Nanobody variants against a small peptidoglycan-associated lipoprotein from Paenibacillus

The target lipoprotein: MRKLLLLALLVTLITGCSSNDREKAIDYLVKNQTNDVTVIVFGDKPSERSYIIDLQKNLQYINENLRTDNPIANVSYIDVSEKQQYNLEEIFKIQTYPHIIVFEKNQIVLEAQTPDEIVRFYEKEK

The starting nanobody, numbered sequentially like the target: EVQLVESGGGLVQAGGSLRLSCVASGIIFKFSAVAWYRQPPGNERDWVATISGSTTKYADSVKGRFTVSRDNAKNTLYLQMNSLEPEDTATYYCWDKWIDIWGQGTLVTVSS

Backbone model:
């Protein structure tokens, strides 16, 4: 009884991630955008202040120098240890923290670990 | 260093208005979620209002009377308080959610 229940639960977990779940999670994360860029930082514990401050400085630099016409305004921090509507770690295959995903509309355009990688991405796009 | 400094508190009669300010240094409010909380005398801190991006939210007890806003050029959070009631008497605090830092608070006293 108990071993069969655990096996059924294990099978459910293995098959629980689909492309439909990914699309729904992306829609949830980028919902209600005022522009087309969303920056999401994933952490497994409360964020370090220096990391968030560095992120803010780099985003300000991007908006002042690289994206003056369409500045980035949609920024979120998600602690994956807190209850989430979607299993974001599994859907996005996140293995290390902090982890950054940059969306343009519904498209992932960058996955990174450091704020300066975002600056380098937009410098190349220019 | 990171600092949040509230101001604008004082004594006001019921029905009056006040505007509170919270000036930040070392962080950029437009890239964060920032909030007003209040602590009535002898009570716990209660949420008042939040601004994150272009979205504002209010506690039911202040909805329609209080307005939260942000001036990104001055890196300043505001709370406009109208139609004040004695129950609004509290120390009001500014809070940045992402770095979990509080200001020192500013006292508002509403007399009947």

The site combines a helical face of the target, carrying R49, I52, I53, Q56, L59 and Q60, with a strand running from N74 to Y77. From the binder's CDR1 loop, I28 and F31 lie against target Q56 and Q60, and K30 hydrogen-bonds to Q60. From CDR3, W98 rests on target I52 and Y77, and I99 on target R49 and I52.

Every structure and effect here is computed from a predicted interface rather than measured. Each variant is built on and compared with the reference, the best design so far.

Incorporating F31N is predicted to reduce affinity sharply. The binder's phenylalanine covers target Q56, L59 and Q60, and with asparagine there the complex cannot be placed reliably. A small polar amide is probably a poor substitute for a broad ring against leucine and the glutamine stems.

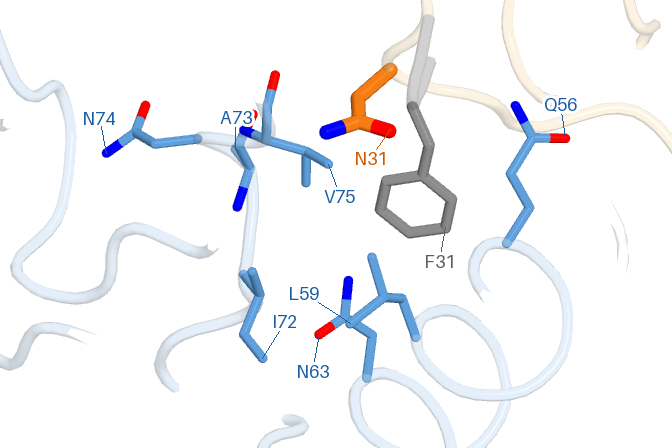
F31N laid onto the reference pose, with the old side chain gray, the new one orange and target residues, including Q56, L59 and V75, blue. Only one of the repeated predictions is pictured each time, with dashes for its possible hydrogen bonds; the discussion ignores those that don't recur across predictions.

G26T/S32T/I101E makes the nanobody a much weaker predicted binder. All three positions originally make only glancing contact. Now binder T26 brushes target Q56 instead of I53, T32 lies against target Y77, and E101 forms a salt bridge with target R49. These attractive contacts belong to a different pose, which apparently fits less well overall.

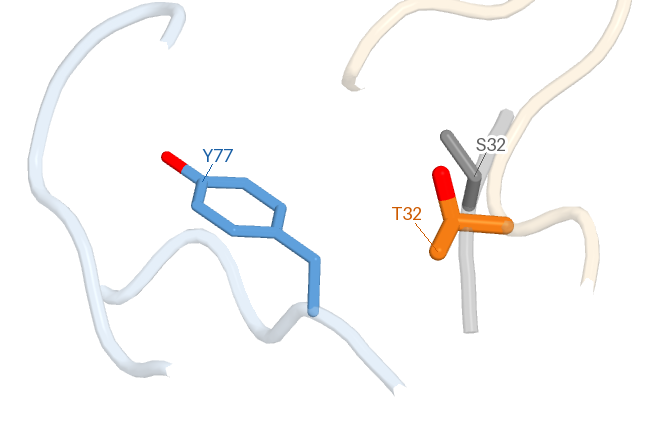
S32T beside target Y77, with the old binder laid onto the new pose.

Following W98V/I99E, the nanobody is expected to bind far more weakly. No dependable pose remains. Valine probably cannot span target I52 and Y77 as tryptophan does, and glutamate brings charge toward target I52, even if R49 offers it a partner. Either change could be responsible.

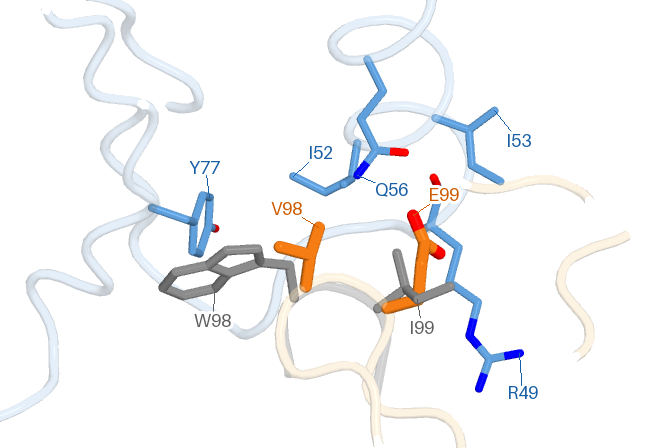
W98V/I99E laid onto the reference pose, near target R49, I52 and Y77.

Incorporating F31V/I99Y greatly lowers computed affinity. Valine offers less surface to target Q56, L59 and Q60, while tyrosine may be too bulky where isoleucine meets target R49 and I52. The binder's placement becomes uncertain, so both explanations are inferences.

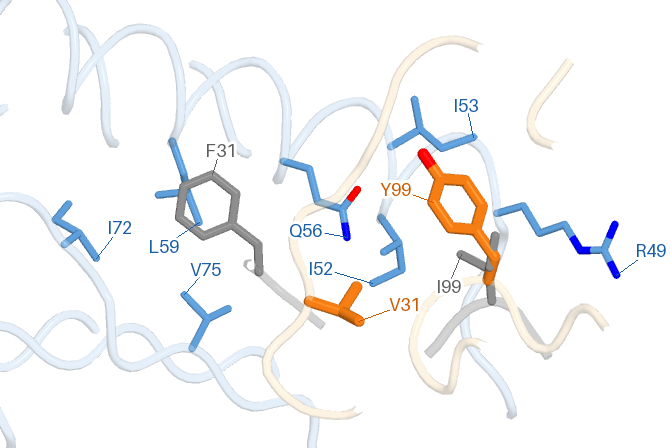
F31V/I99Y superposed on the reference pose, with target R49, I52, Q56 and L59.

I28L/I99R makes modelled binding much worse. The old isoleucines lie against the target helix and hydrogen-bond through their backbones to its Q56 and R49, respectively; the variant has no convincing pose. Putting arginine beside the target's positive R49 is a plausible cause, though it is not tested alone.

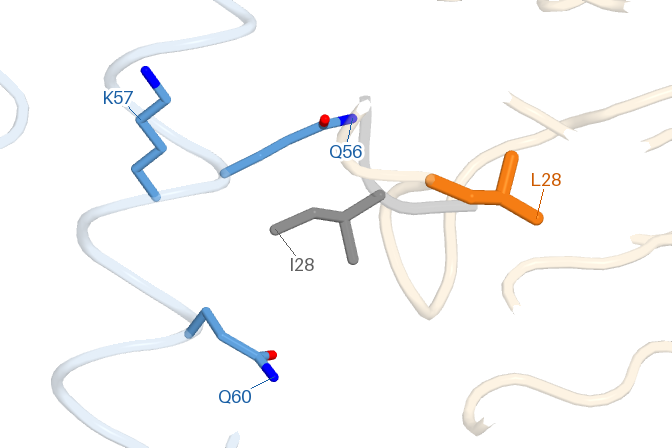
I28L laid onto the reference pose, beside target Q56, K57 and Q60.

Following G26V/I28E/S32T, predicted binding is far weaker. Binder G26 and S32 only graze the target, whereas I28 sits against its Q56 and Q60. Partly burying a glutamate there may be costly, but the variant yields no trustworthy arrangement to inspect.

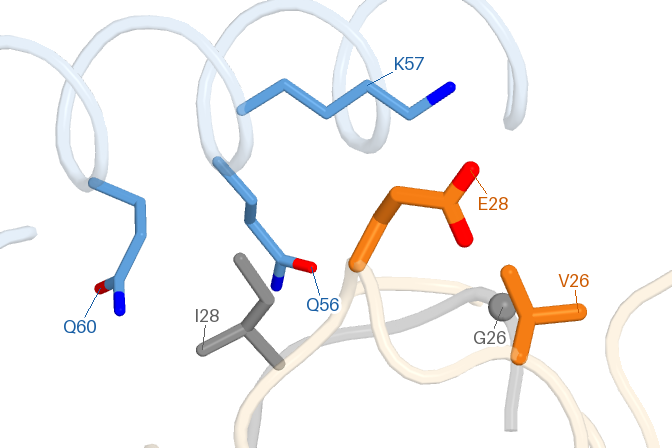
I28E and G26V superposed on the reference pose, with target Q56, K57 and Q60.

Incorporating I27R/F31I/I101F is expected to reduce affinity. The binder adopts another pose, in which F101 rests on target R49, R27 skims target Q56, and I31 has no lasting contact. Losing the phenylalanine's packing suggests that hydrophobicity alone is insufficient at binder position 31, although the other changes may contribute.

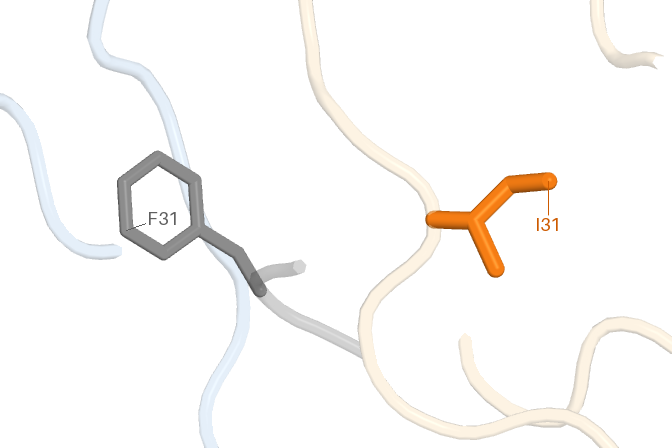
F31I with the old binder laid onto the new pose and no target residue near enough to draw.

I28V/I101P leaves predicted binding about the same. Binder V28 keeps the backbone hydrogen bond to target Q56 but gives up the side-chain packing, and P101 grazes target R49 as isoleucine does. Other gains may compensate: binder S32 hydrogen-bonds to target Q56, while the binder's A33 and F31 backbone engage target Y77. The starting design remains the reference.

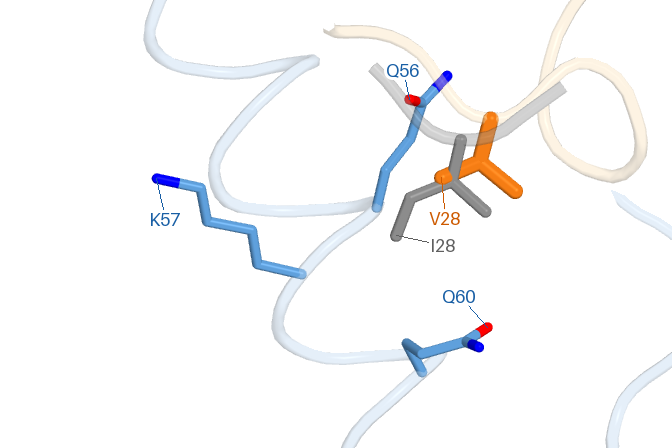
I28V beside target Q56, K57 and Q60.

Following F29L/K30Q, the nanobody is predicted to bind more strongly. Binder position 29 has no persistent contact before or after. Position 30 trades its hydrogen bond to target Q60 for light contact with N63 and I72, and the binder's F31 backbone gains a hydrogen bond to target Q56. The pair may help CDR1 settle against the helix. Both changes enter the reference.

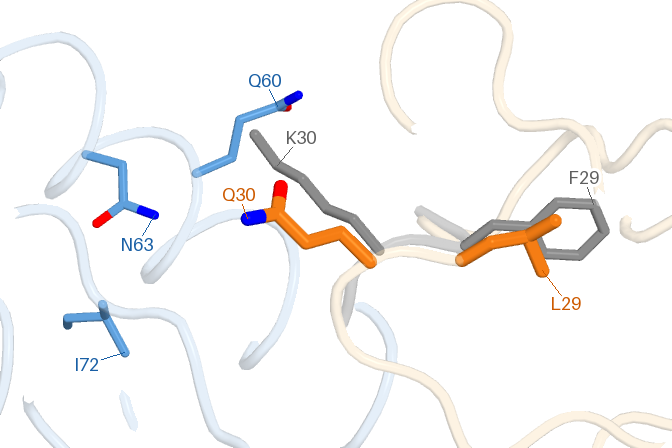
K30Q and F29L, with target Q60, N63 and I72.

Incorporating I27L hardly alters computed affinity. Isoleucine brushes target I53 and Q56, leucine only Q56, and binder I99 picks up packing against target I53. A conservative swap at the rim seems tolerated, but this variant is not kept.

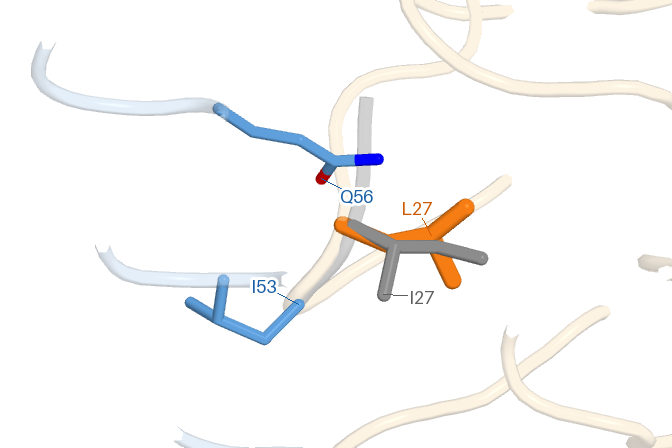
I27L near target I53 and Q56.

I28L/G53K/I99L makes the nanobody a poorer predicted binder. Both leucines keep the isoleucines' contacts, and binder K53, replacing a glycine that hardly reaches the target, lies on target N74 and hydrogen-bonds to S76. However, the binder's F31 backbone loses its bond to target Q56. That may outweigh the gain, though no single change can be blamed.

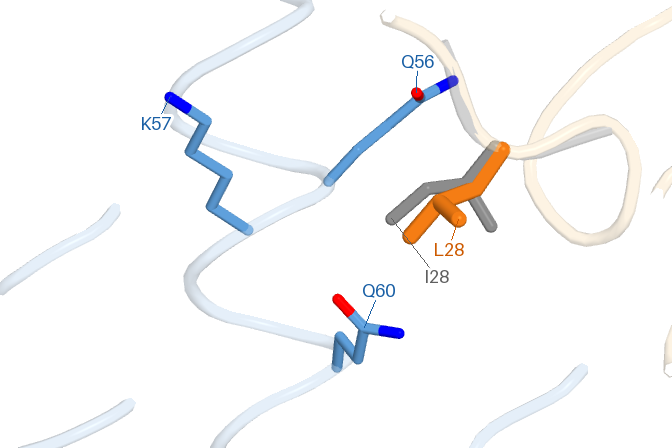
I28L with target Q56, K57 and Q60.

Following I28V/F31G, modelled binding falls steeply, and the pose becomes unreliable. Glycine removes the ring that in the reference covers target Q56, L59, Q60 and V75, and it may loosen the loop. Since I28V is tolerated alongside I101P, F31G is the likelier cause.

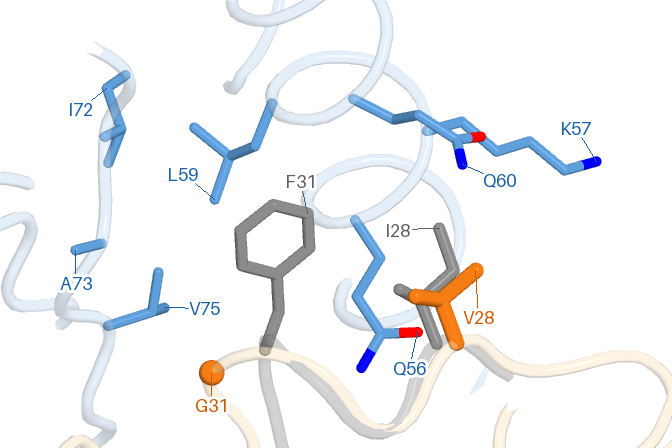
F31G and I28V laid onto the reference pose, near target Q56, L59, Q60 and V75.

Incorporating D100A lowers predicted affinity. The binder's aspartate only just reaches target R49, and alanine makes no sustained contact. So faint a contact explains little, but opposite charges attract at a distance, and the aspartate might also help shape CDR3.

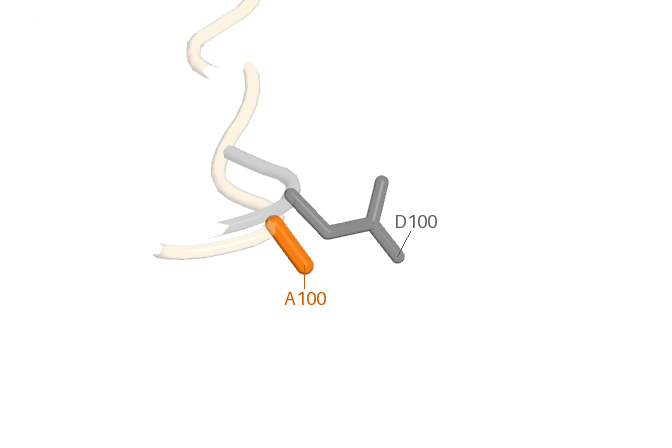
D100A, with no target residue close enough to show.

G53N makes the nanobody a better predicted binder. The CDR2 glycine merely skims target A73 and N74, whereas asparagine nestles against target N74 and V75 and hydrogen-bonds to the V75 backbone. A short amide appears well suited to this strand's accessible main chain. The change stands alone, so it earns the credit, and it joins F29L/K30Q in the reference.

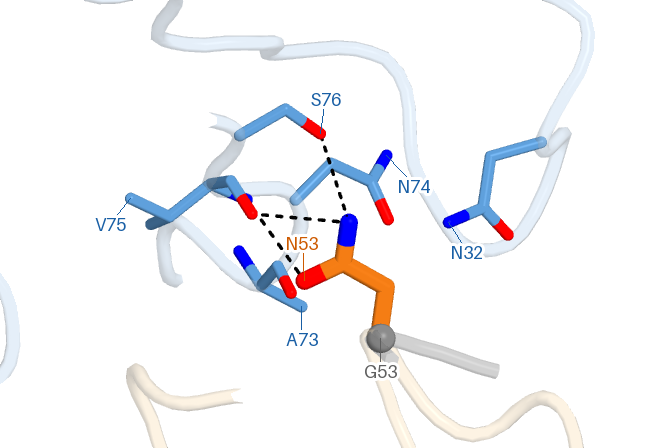
G53N beside target N32, A73, N74, V75 and S76.

Following I27T/I99L, binding is expected to be much weaker. The pose changes: binder position 27, which in the current reference lies against target I53, instead hydrogen-bonds to the target's V75 backbone. Binder L99 loses its hold on target R49 and only brushes I52. The pair seems to unseat the loops from the helix, and neither change is kept.

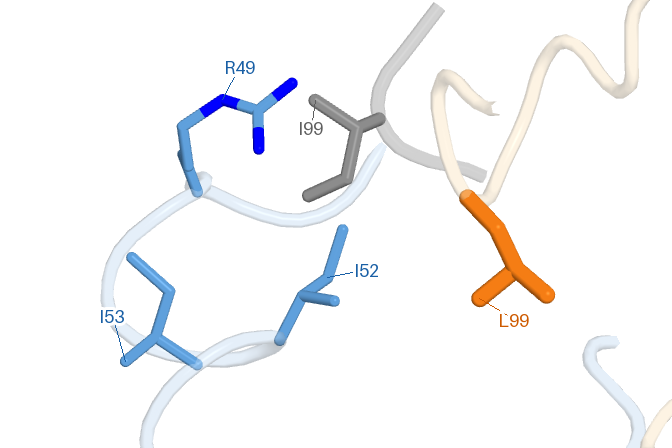
I99L with target R49, I52 and I53.

Incorporating I27L/S52Q/K57E boosts predicted affinity. Binder S52 has no regular partner, but the longer glutamine hydrogen-bonds to target S76 and the V75 backbone. Binder L27 leaves target I53 and grazes Q56, while binder I99 takes up packing on I53. The binder's position 57 has no stable contact either way. With I27L neutral earlier, the glutamine's reach is the likeliest explanation, though a charge effect from K57E cannot be excluded. All three changes enter the reference.

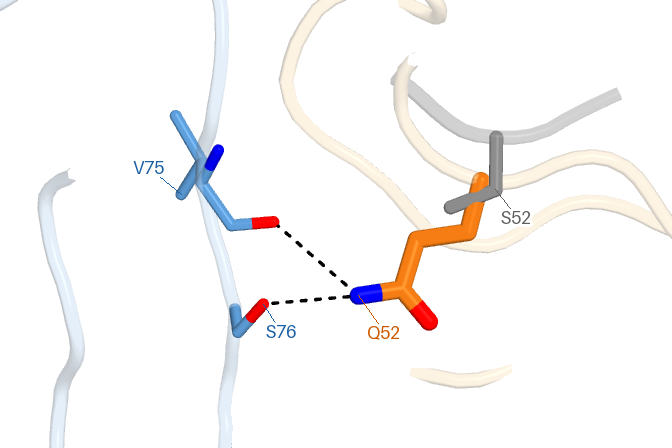
S52Q beside target V75 and S76.

S54L makes little difference to modelled binding. The binder's serine lightly touches target N32, whereas leucine leans on target T34. This peripheral packing apparently adds little, and the reference keeps serine.

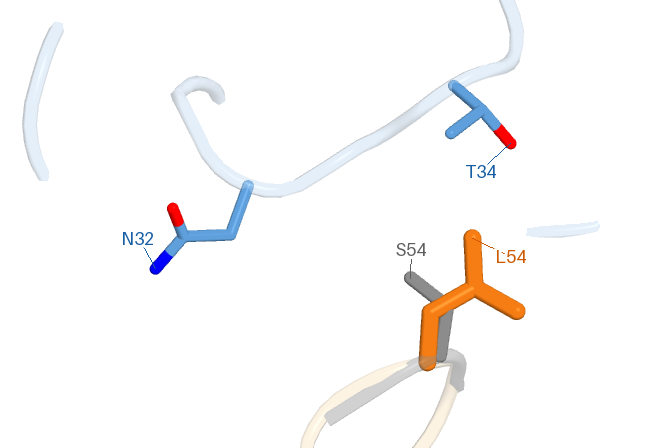
S54L near target N32 and T34.

Following I99P, the nanobody is predicted to bind more weakly. Proline still meets target R49 and I52, but no longer I53. The backbones of binder residues 99 and 100 lose their hydrogen bonds to target R49, and binder Q52 loses its bond to target V75. New links from binder F31, S32 and K97 to target Y77, Q56 and E82, respectively, do not make up the difference. Proline, rigid and lacking an amide hydrogen, probably disturbs the backbone arrangement that holds the target's arginine.

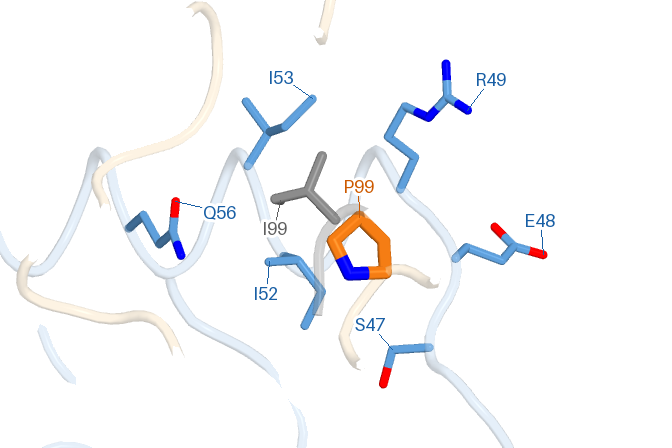
I99P with target residues including R49, I52 and I53.

Incorporating K97Y reduces computed affinity. Lysine only grazes target S47, while tyrosine rests on target K45 and hydrogen-bonds to E82. The pose shifts, and although binder S32 gains a hydrogen bond to target Q56, binder F31, Q52 and I99 lose theirs to target Q56, S76 and R49, respectively. The new contacts seem to draw the binder away from more useful ones, and lysine stays.

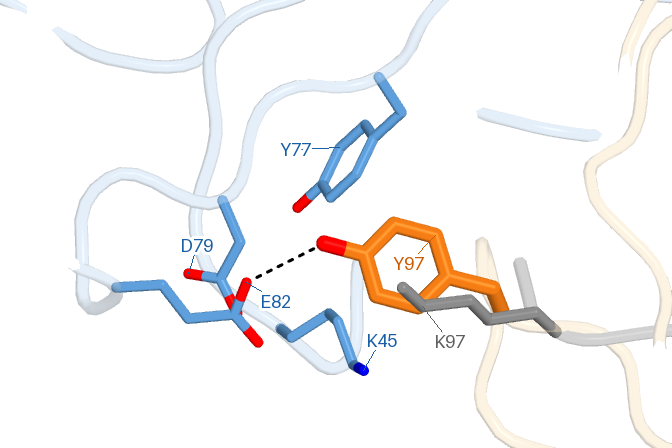
K97Y among target K45, Y77, D79 and E82.

The best design overall carries I27L/F29L/K30Q/S52Q/G53N/K57E, has a confidently modelled interface, and is predicted to bind far better than the starting nanobody.

Its sequence: EVQLVESGGGLVQAGGSLRLSCVASGLILQFSAVAWYRQPPGNERDWVATIQNSTTEYADSVKGRFTVSRDNAKNTLYLQMNSLEPEDTATYYCWDKWIDIWGQGTLVTVSS

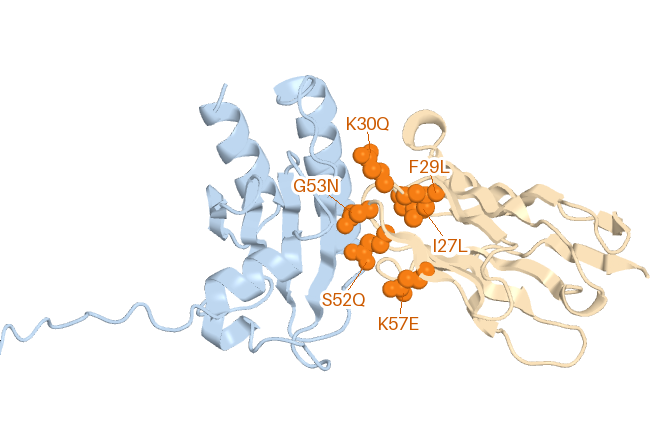
The whole final complex, with the target pale blue, the binder pale orange and side chains that differ from the start as orange spheres.

Against this target, the predictions favor hydrophobic side chains on the helix and hydrogen-bonding amides along the strand. The binder's F31 covers target Q56, L59, Q60 and V75, and every variant replacing it fares worse. Binder W98 bridges helix and strand, while I99 lies against target R49, I52 and I53 with its backbone bonded to R49. Both are best retained, although most of that evidence comes from combined changes. Binder position 28 suits isoleucine, with valine tolerated in one combination, and position 100 favors aspartate over alanine. Binder V2 adds packing on target R49 and I53, and binder T55 a hydrogen bond to target N32.

The predicted gains come around that core: binder N53 and probably Q52 reach the target strand at V75 and S76, and the binder's L29/Q30 pair seems to seat CDR1 better. The predictions argue against shrinking the binder's aromatic anchors, putting proline at its position 99 and, less certainly, placing charges at its positions 28 or 99. They also disfavor a new salt bridge or hydrogen bond that comes at the price of moving the binder off its established contacts.